The target is a transglycosylase SLT domain-containing protein from Gammaproteobacteria, possibly a single domain of it, and the binder is a nanobody of 113 residues.

Target sequence: MKKLLLTIALISTNASAFCFEEAGRVFDVNPKLLKAIAFTESSMNPSAFNDKNRNGTADYGLMQINSTWFERLEAKGISRDVVINDPCTNVFVGAWILAQNFETSGETWLSVGAYNAGYSNRTEKARQKYIGIVQTNLARLNE

Starting nanobody: EVQLVESGGGVVQPGGSLRLSCVASRIFFLIPMMAWYRQTPGNQRDWLATITISGTTTYADSVKGRFTVSRDNAKNTVYLQMNSLRPEDTALYYCRDGLKDYWGQGTLVTVSS

Predicted starting complex, target first:
Amino acid sequence: MKKLLLTIALISTNASAFCFEEAGRVFDVNPKLLKAIAFTESSMNPSAFNDKNRNGTADYGLMQINSTWFERLEAKGISRDVVINDPCTNVFVGAWILAQNFETSGETWLSVGAYNAGYSNRTEKARQKYIGIVQTNLARLNE
Amino acid sequence: EVQLVESGGGVVQPGGSLRLSCVASRIFFLIPMMAWYRQTPGNQRDWLATITISGTTTYADSVKGRFTVSRDNAKNTVYLQMNSLRPEDTALYYCRDGLKDYWGQGTLVTVSS
Repeated sequence: MKKLLLTIALISTNASAFCFEEAGRVFDVNPKLLKAIAFTESSMNPSAFNDKNRNGTADYGLMQINSTWFERLEAKGISRDVVINDPCTNVFVGAWILAQNFETSGETWLSVGAYNAGYSNRTEKARQKYIGIVQTNLARLNE
Repeated sequence: EVQLVESGGGVVQPGGSLRLSCVASRIFFLIPMMAWYRQTPGNQRDWLATITISGTTTYADSVKGRFTVSRDNAKNTVYLQMNSLRPEDTALYYCRDGLKDYWGQGTLVTVSS
């Protein structure tokens, strides 16, 4: 019984620990790609915060969820506080956003780059830089 | 292919209690954020409560202290415990997978003497 309590804690931690595998399954996205994005966006820091965007928006958590999503998420019953403070929710929301990009432009590096920089011709340089960093982080995960 | 099914609605007197359940049709289908809503005739669906897979809960002010959302991840089931029910709680109650936008068919709760 004593060793079983540790096993139960590990199972519970895995079910709620960042949730990359679970989010990948739900949204049909490679969980290693989600991890690579989290490394790129936040250095895997669940408390990451960026308020330096030119348009006055902010980015939160492992997947750097942009504050422009909060109104739409609240309409779905998902509060800002949960997205900011629950790392598993943050990852699920990031995967949901990436899956929408895949619907828009296929399972392509364009769709991955658009996660950060959108689809505008004006942001092409930023998009390509982001893609390169994600690819580097993904390669490290496959080592 | 995934269907959400609510159950546990019925007729109850004011001050009474009901427990609603929401079950996904596939036991291994993970529902990361489950929300409860209700709807009265002629009105929009009102958000009541949300529970995340980790068990974090949020509530609308109108139901705080009376309603409790919980989940059993092994059964892929989410519950809404409704206490101190009032006639104005009479509604069709829905569960929703917030991110995938799957809705159940609803279960009717009637609070009347």

The site is largely helical, taking in the target's E22, V26, F27, A75, K76, T89, F92 and W96, with G77, I78 and D86 in loops. Numbering is sequential along each chain and follows no antibody scheme. All structures and binding effects here come from computation, not experiment. Each trial edits the parent, meaning the best design so far, and every edit names a binder residue.

Problem. Would the nanobody bind better or worse after A35W in CDR1?

Solution. Much worse, by prediction. Alanine only grazes the target's K76, and with tryptophan the complex cannot be modelled reliably. There is probably no room for so large a ring. The parent stays.

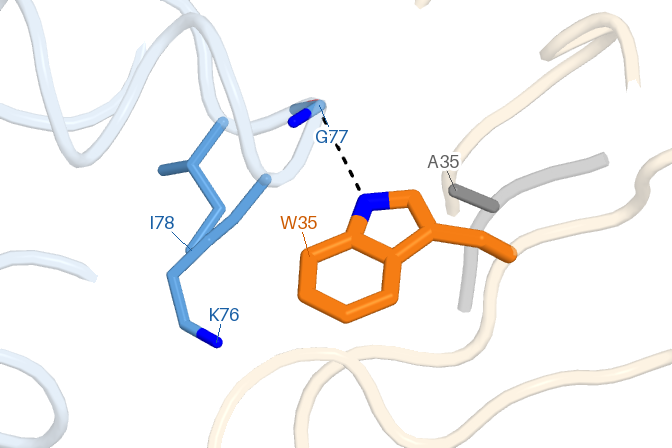
A35W near the target's K76, G77 and I78, with the old side chain gray, the new one orange and target residues blue. Throughout, dashed lines are the polar contacts of just the one model drawn; the discussion ignores those that don't recur across predictions.

Problem. Label the CDR2 variant T56V as a gain, a loss or neutral for binding.

Solution. A predicted gain. Threonine brushes the target's V82 and D86, whereas valine, similar in shape but lacking the hydroxyl, rests against D86. Closer contact may outweigh the loss of the hydrogen bond from the binder's T52 to D86. T56V is carried forward.

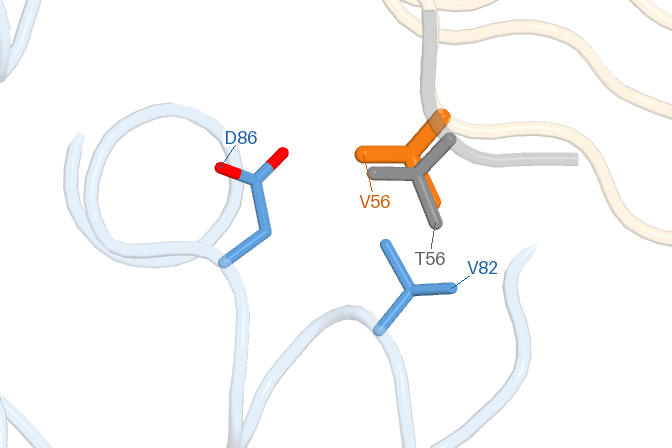
T56V beside the target's V82 and D86.

Problem. What consequence does F28S, in CDR1, have for binding?

Solution. Binding is predicted to become stronger. Neither side chain touches the target steadily, so the contacts offer no explanation. F28S joins the parent.

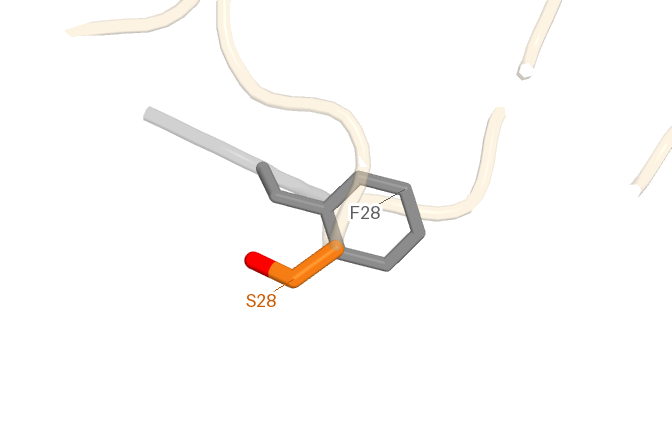
F28S, with no target residue near enough to draw.

Problem. Could M33L in CDR1 give the nanobody a tighter hold?

Solution. No, the predicted hold stays similar. Leucine keeps methionine's contact with the target's I78 and T89 but misses F92. Elsewhere, the binder's Y37 gains a hydrogen bond to the target's K76 backbone, and its V56 leaves the target's V82. Either nonpolar side chain seems to serve, and methionine stays.

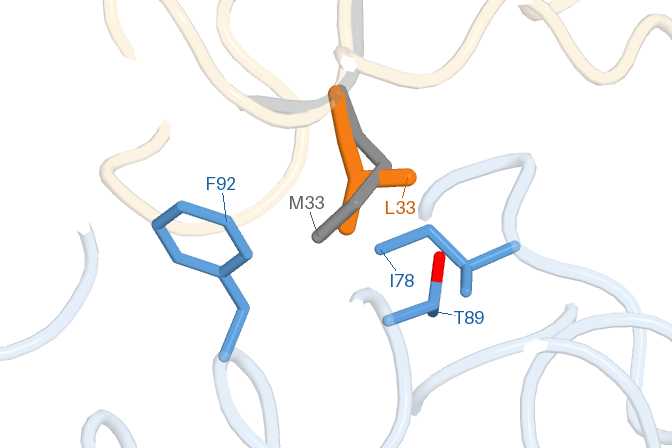
M33L with the target's I78, T89 and F92.

Problem. Good or bad for binding: S54V in CDR2 together with D101E in CDR3?

Solution. Very bad, as modelled. Valine still touches the target's C88 but cannot make serine's hydrogen bond to D86, and the binder's V56 also loses D86. Glutamate preserves the salt bridge to the target's K76, whose backbone gains a bond from the binder's Y37. The missing hydroxyl is a plausible cause, though the edits are not separated. Neither is kept.

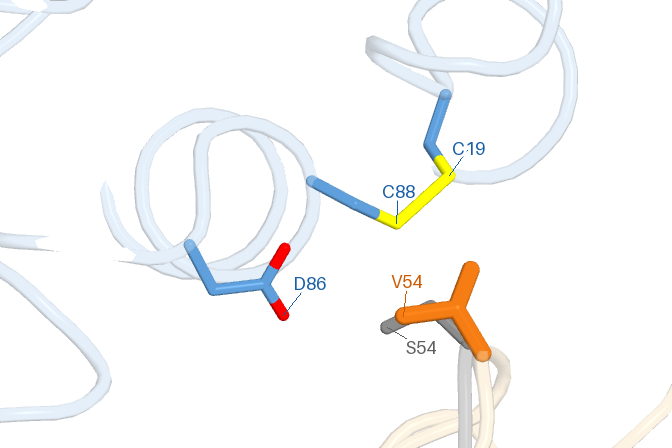
S54V near the target's C19, D86 and C88.

Problem. Would binding be better or worse after S54W in CDR2 and R96Y in CDR3?

Solution. It is predicted to be far worse. In the parent, serine bonds to the target's D86 and touches C88, while arginine bonds to the target's A75 backbone and lies along K76 despite their shared positive charge. With both replaced by aromatics, no dependable binding position emerges. Either ring could be responsible, and both are dropped.

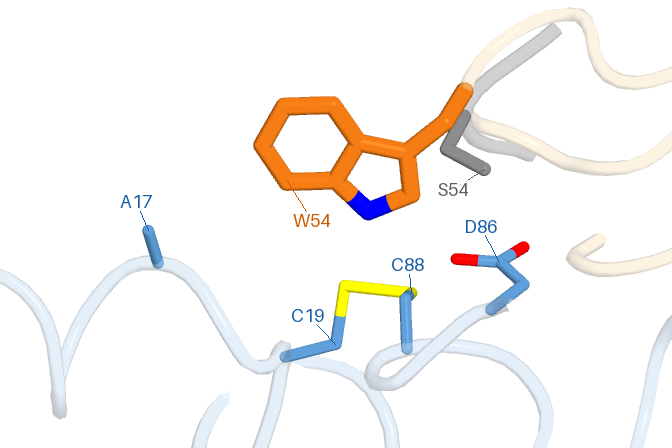
S54W among the target's A17, C19, D86 and C88.

Problem. Is the CDR3 variant G98W a gain, a loss or neutral?

Solution. A large predicted loss. Glycine hardly meets the target's K76 and I78. Tryptophan presses on both, reaches F27, F92, V93 and W96, and bonds to K76 through its backbone. However, the binder's L99 loses the target's I78 and F92, and its V56 loses V82. The ring appears to compete with leucine for the same nonpolar patch, so extra contact need not help. Glycine stays.

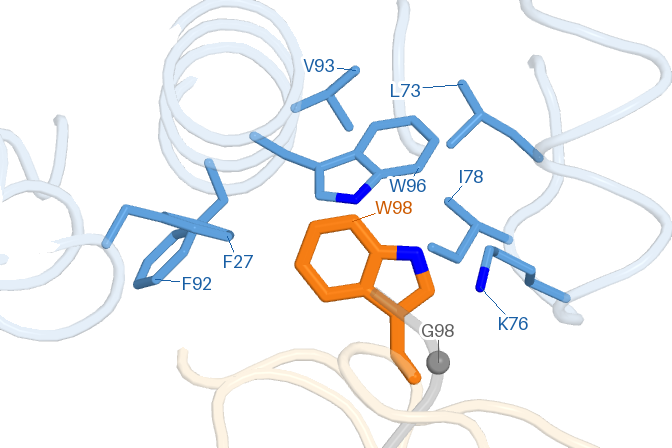
G98W amid the target's F27, L73, K76, I78, F92, V93 and W96.

Problem. What do L30G in CDR1 and L99I in CDR3 together do to binding?

Solution. Predicted binding becomes much weaker. L30 lies against the target's E22 and V26, while glycine only skims V26. Isoleucine at 99 keeps the target's F27, I78 and W96 but loses F92 and the backbone bond to W96. A new contact between the binder's F29 and the target's R25 apparently cannot compensate. Both edits give up contact, so neither can be singled out. The parent stands.

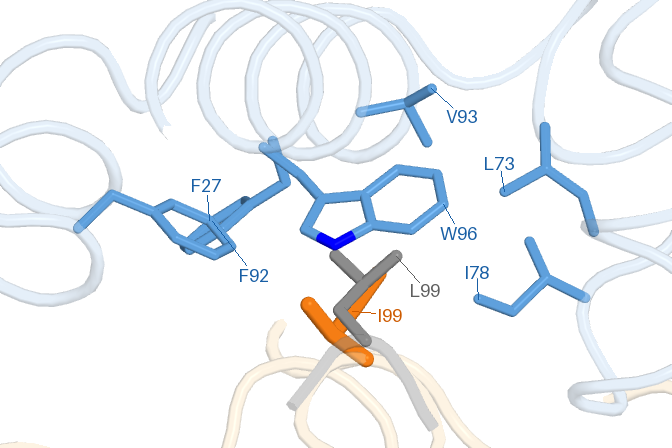
L99I with the target's F27, L73, I78, F92, V93 and W96.

Problem. Could M33R in CDR1 tighten the hold on the target?

Solution. No, a far looser hold is expected. Methionine nestles against the target's I78, T89 and F92, but the arginine variant cannot be placed with confidence. Since leucine is tolerated here, the likely trouble is burying a charge on a mostly nonpolar surface. The edit is discarded.

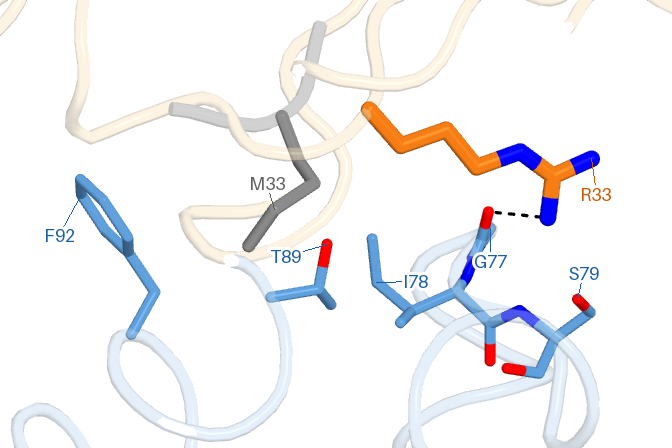
M33R near the target's G77, I78, S79, T89 and F92.

Problem. Good or bad for binding: I53Y in CDR2 with G98S in CDR3?

Solution. Good, according to the prediction. Isoleucine touches only the target's F92, whereas tyrosine also spreads across C19, E22 and C88. Serine settles against the target's K76 and I78 and bonds to the K76 backbone, without displacing the binder's L99. The binder's T52 regains its bond to the target's D86, while its V56 loses V82. Either edit or both may contribute, and both are carried forward.

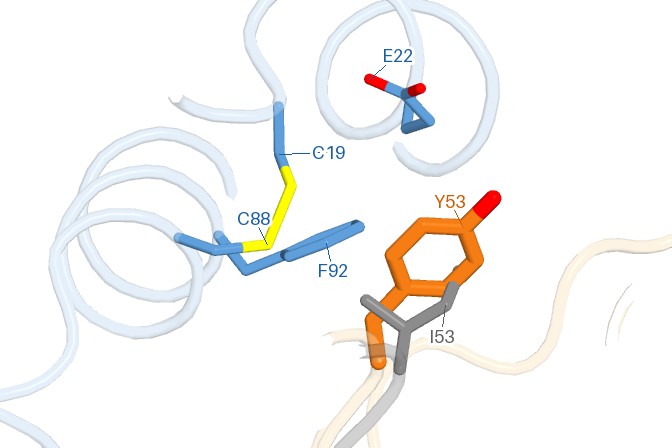
I53Y against the target's C19, E22, C88 and F92.

Problem. Would the nanobody bind better or worse after V56N in CDR2?

Solution. Neither; predicted binding is similar. Asparagine trades valine's close fit against the target's D86 for a hydrogen bond to it. The binder's T52 picks up the target's V82, and its S54 lets go of C88. These exchanges seem to cancel, so the position need not be nonpolar. Valine remains.

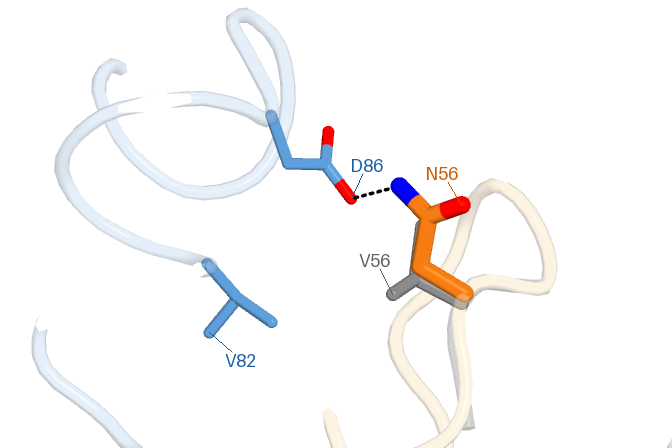
V56N next to the target's V82 and D86.

Problem. Label S98R, in CDR3, as a gain, a loss or neutral.

Solution. A large computed loss. Arginine retains serine's contacts with the target's K76 and I78, including the hydrogen bond. However, the binder's R96 loses its bond to the target's A75 backbone and shifts away from K76, and the binder's T50 no longer rests on the target's G77. As with tryptophan, bulk here seems to unsettle other contacts, and added positive charge may aggravate that. Serine stays.

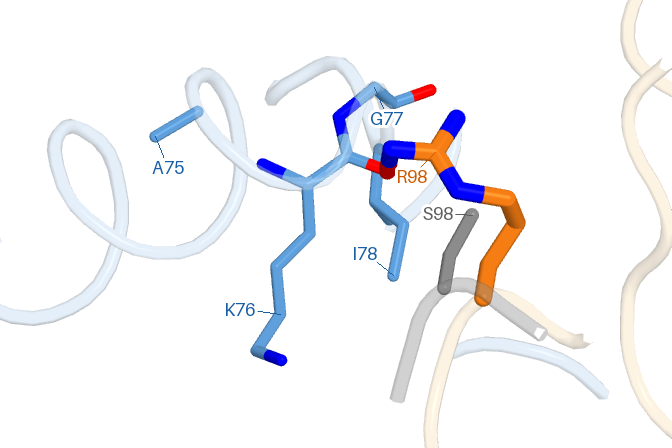
S98R alongside the target's A75, K76, G77 and I78.

Problem. What consequence does L30V, in CDR1, have for binding?

Solution. Little or none is predicted. Leucine in this parent reaches the target's E22, V26 and F92, while the shorter valine meets only V26. That suggests the longer reach is dispensable, but the parent keeps leucine.

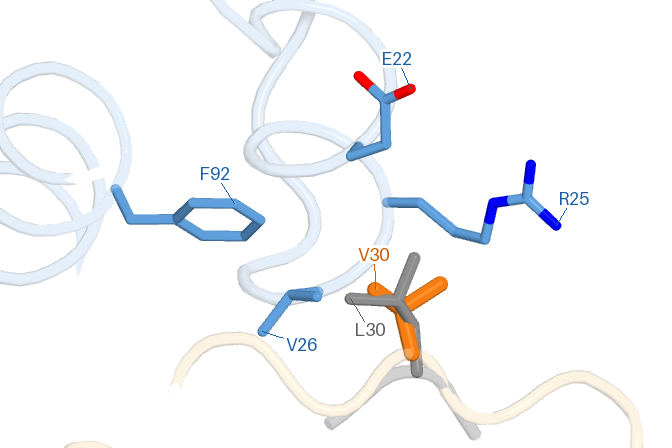
L30V with the target's E22, R25, V26 and F92.

Problem. Could S54T in CDR2 give a tighter hold?

Solution. No, the modelled hold is about the same. Threonine keeps the hydrogen bond to the target's D86 and the contact with C88, although the binder's V56 slips off D86. Threonine is shaped like valine, so its tolerance fits the idea that the hydroxyl matters here. Serine is retained.

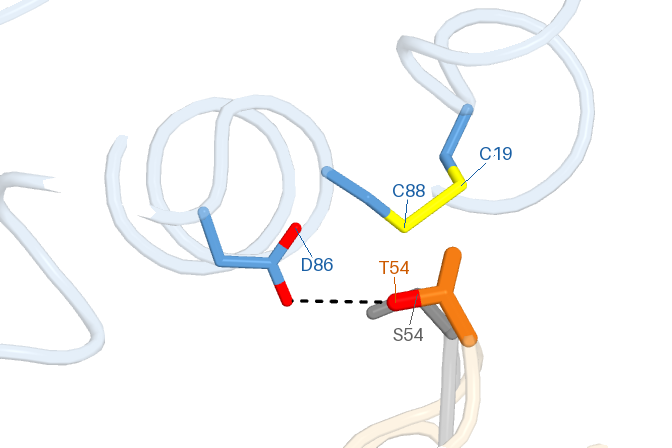
S54T by the target's C19, D86 and C88.

Problem. Good or bad for binding: Y53I in CDR2 with L99N in CDR3?

Solution. Very bad, by prediction. Tyrosine covers the target's C19, E22, C88 and F92, and leucine sits among its F27, I78, F92 and W96. Without them, the modelled arrangement becomes unreliable. Earlier parents carry isoleucine at 53, which casts suspicion on polar asparagine in a nonpolar patch, though this trial does not isolate it. Neither edit is kept.

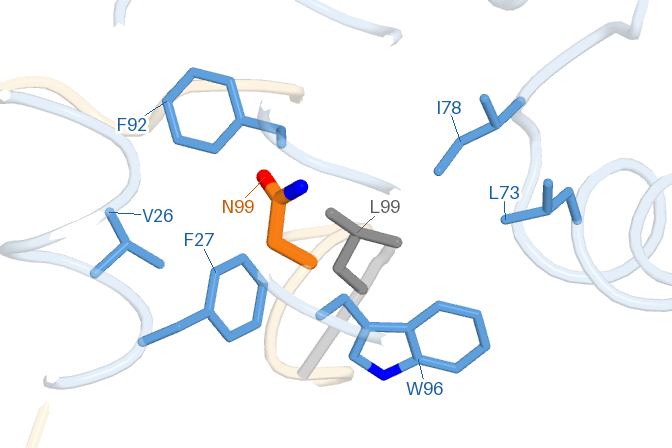
L99N among the target's V26, F27, L73, I78, F92 and W96.

Problem. Would binding be better or worse after P32I in CDR1 and S98T in CDR3?

Solution. Worse, the prediction says. Isoleucine adds the target's F27 to proline's contacts with V26 and F92. Threonine still touches the target's K76 and I78, now bonding to K76 through its own backbone. But the binder's R96 and K100 lose their bonds to the backbone at the target's A75 and V26, respectively, and the binder's D101 loses its salt bridge to K76. Either edit might shift CDR3, and both are dropped.

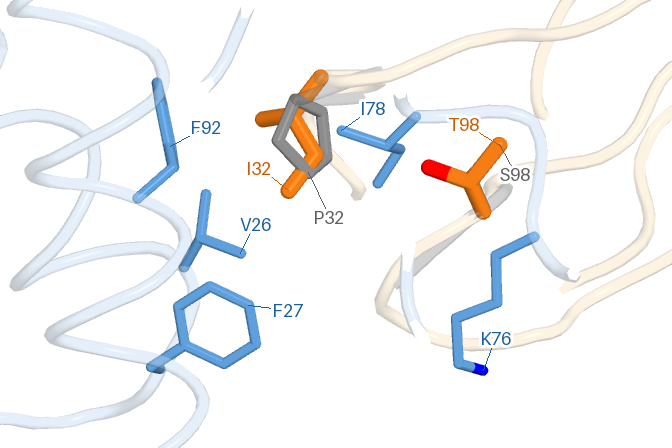
S98T and P32I with the target's V26, F27, K76, I78 and F92.

Problem. Is T52S, in CDR2, a gain, a loss or neutral for binding?

Solution. A modelled gain. Both side chains hydrogen-bond to the target's D86, but with serine the binder's V56 regains the target's V82. Removing a methyl group may let the loop sit closer while preserving the hydroxyl. T52S enters the parent.

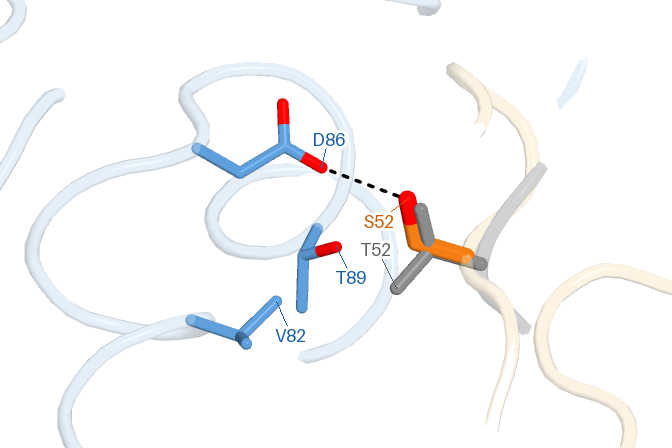
T52S near the target's V82, D86 and T89.

Problem. What consequence does L99V, in CDR3, have for binding?

Solution. Binding is predicted to weaken greatly. Valine keeps the target's F27 and W96 but loses I78 and F92, and its backbone bond moves from W96 to K76. The binder's S28 also loses a backbone bond to the target's R25, its W47 leaves G77, and its S98 stops resting on K76. This single edit suggests that the patch needs leucine's reach and shape as well as its nonpolar character. Leucine stays.

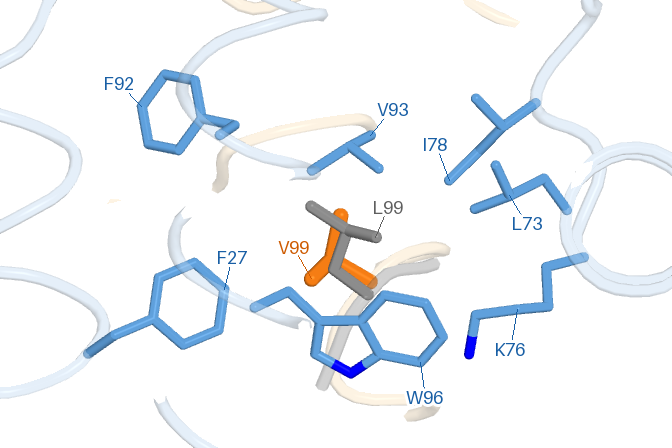
L99V with the target's F27, L73, K76, I78, F92, V93 and W96.

The best design overall carries F28S, T52S, I53Y, T56V and G98S. It is predicted to bind far better than the starting nanobody, and its interface is modelled with confidence.

Final nanobody: EVQLVESGGGVVQPGGSLRLSCVASRISFLIPMMAWYRQTPGNQRDWLATISYSGVTTYADSVKGRFTVSRDNAKNTVYLQMNSLRPEDTALYYCRDSLKDYWGQGTLVTVSS

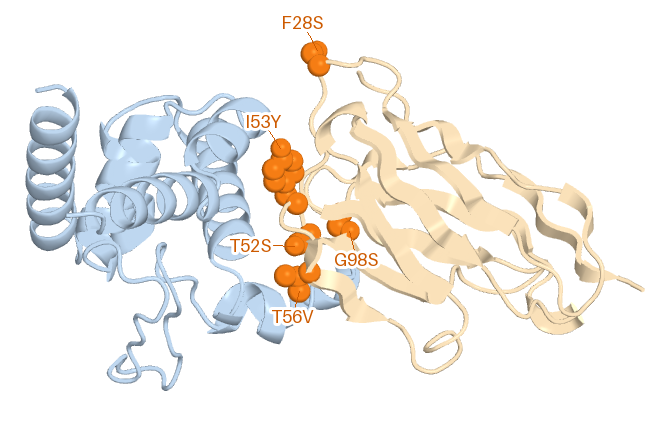
The whole final complex, with the target pale blue, the binder pale orange and the side chains that differ from the start as orange spheres.

The predictions favor a binder that covers the target's nonpolar patch and hydrogen-bonds around its edges. Leucine at binder position 99 fits among the target's F27, I78, F92 and W96, supported by methionine or leucine at 33 and leucine or valine at 30. Tyrosine at 53 extends coverage toward the target's C19 and C88, though its benefit is seen only together with serine at 98.

At the target's D86, the predictions favor small hydroxyl side chains on the binder: serine at 52 and serine or threonine at 54, with valine or asparagine at 56. Along the target's A75 to G77, the best design uses T50, R96 and S98 for hydrogen bonds to the backbone and D101 for a salt bridge to K76. Serine is also preferred to phenylalanine at binder position 28, for reasons that remain unclear.

The changes to avoid on the binder, by these predictions, are tryptophan at 35, arginine at 33, bulky side chains at 98, and replacing the leucine at 99.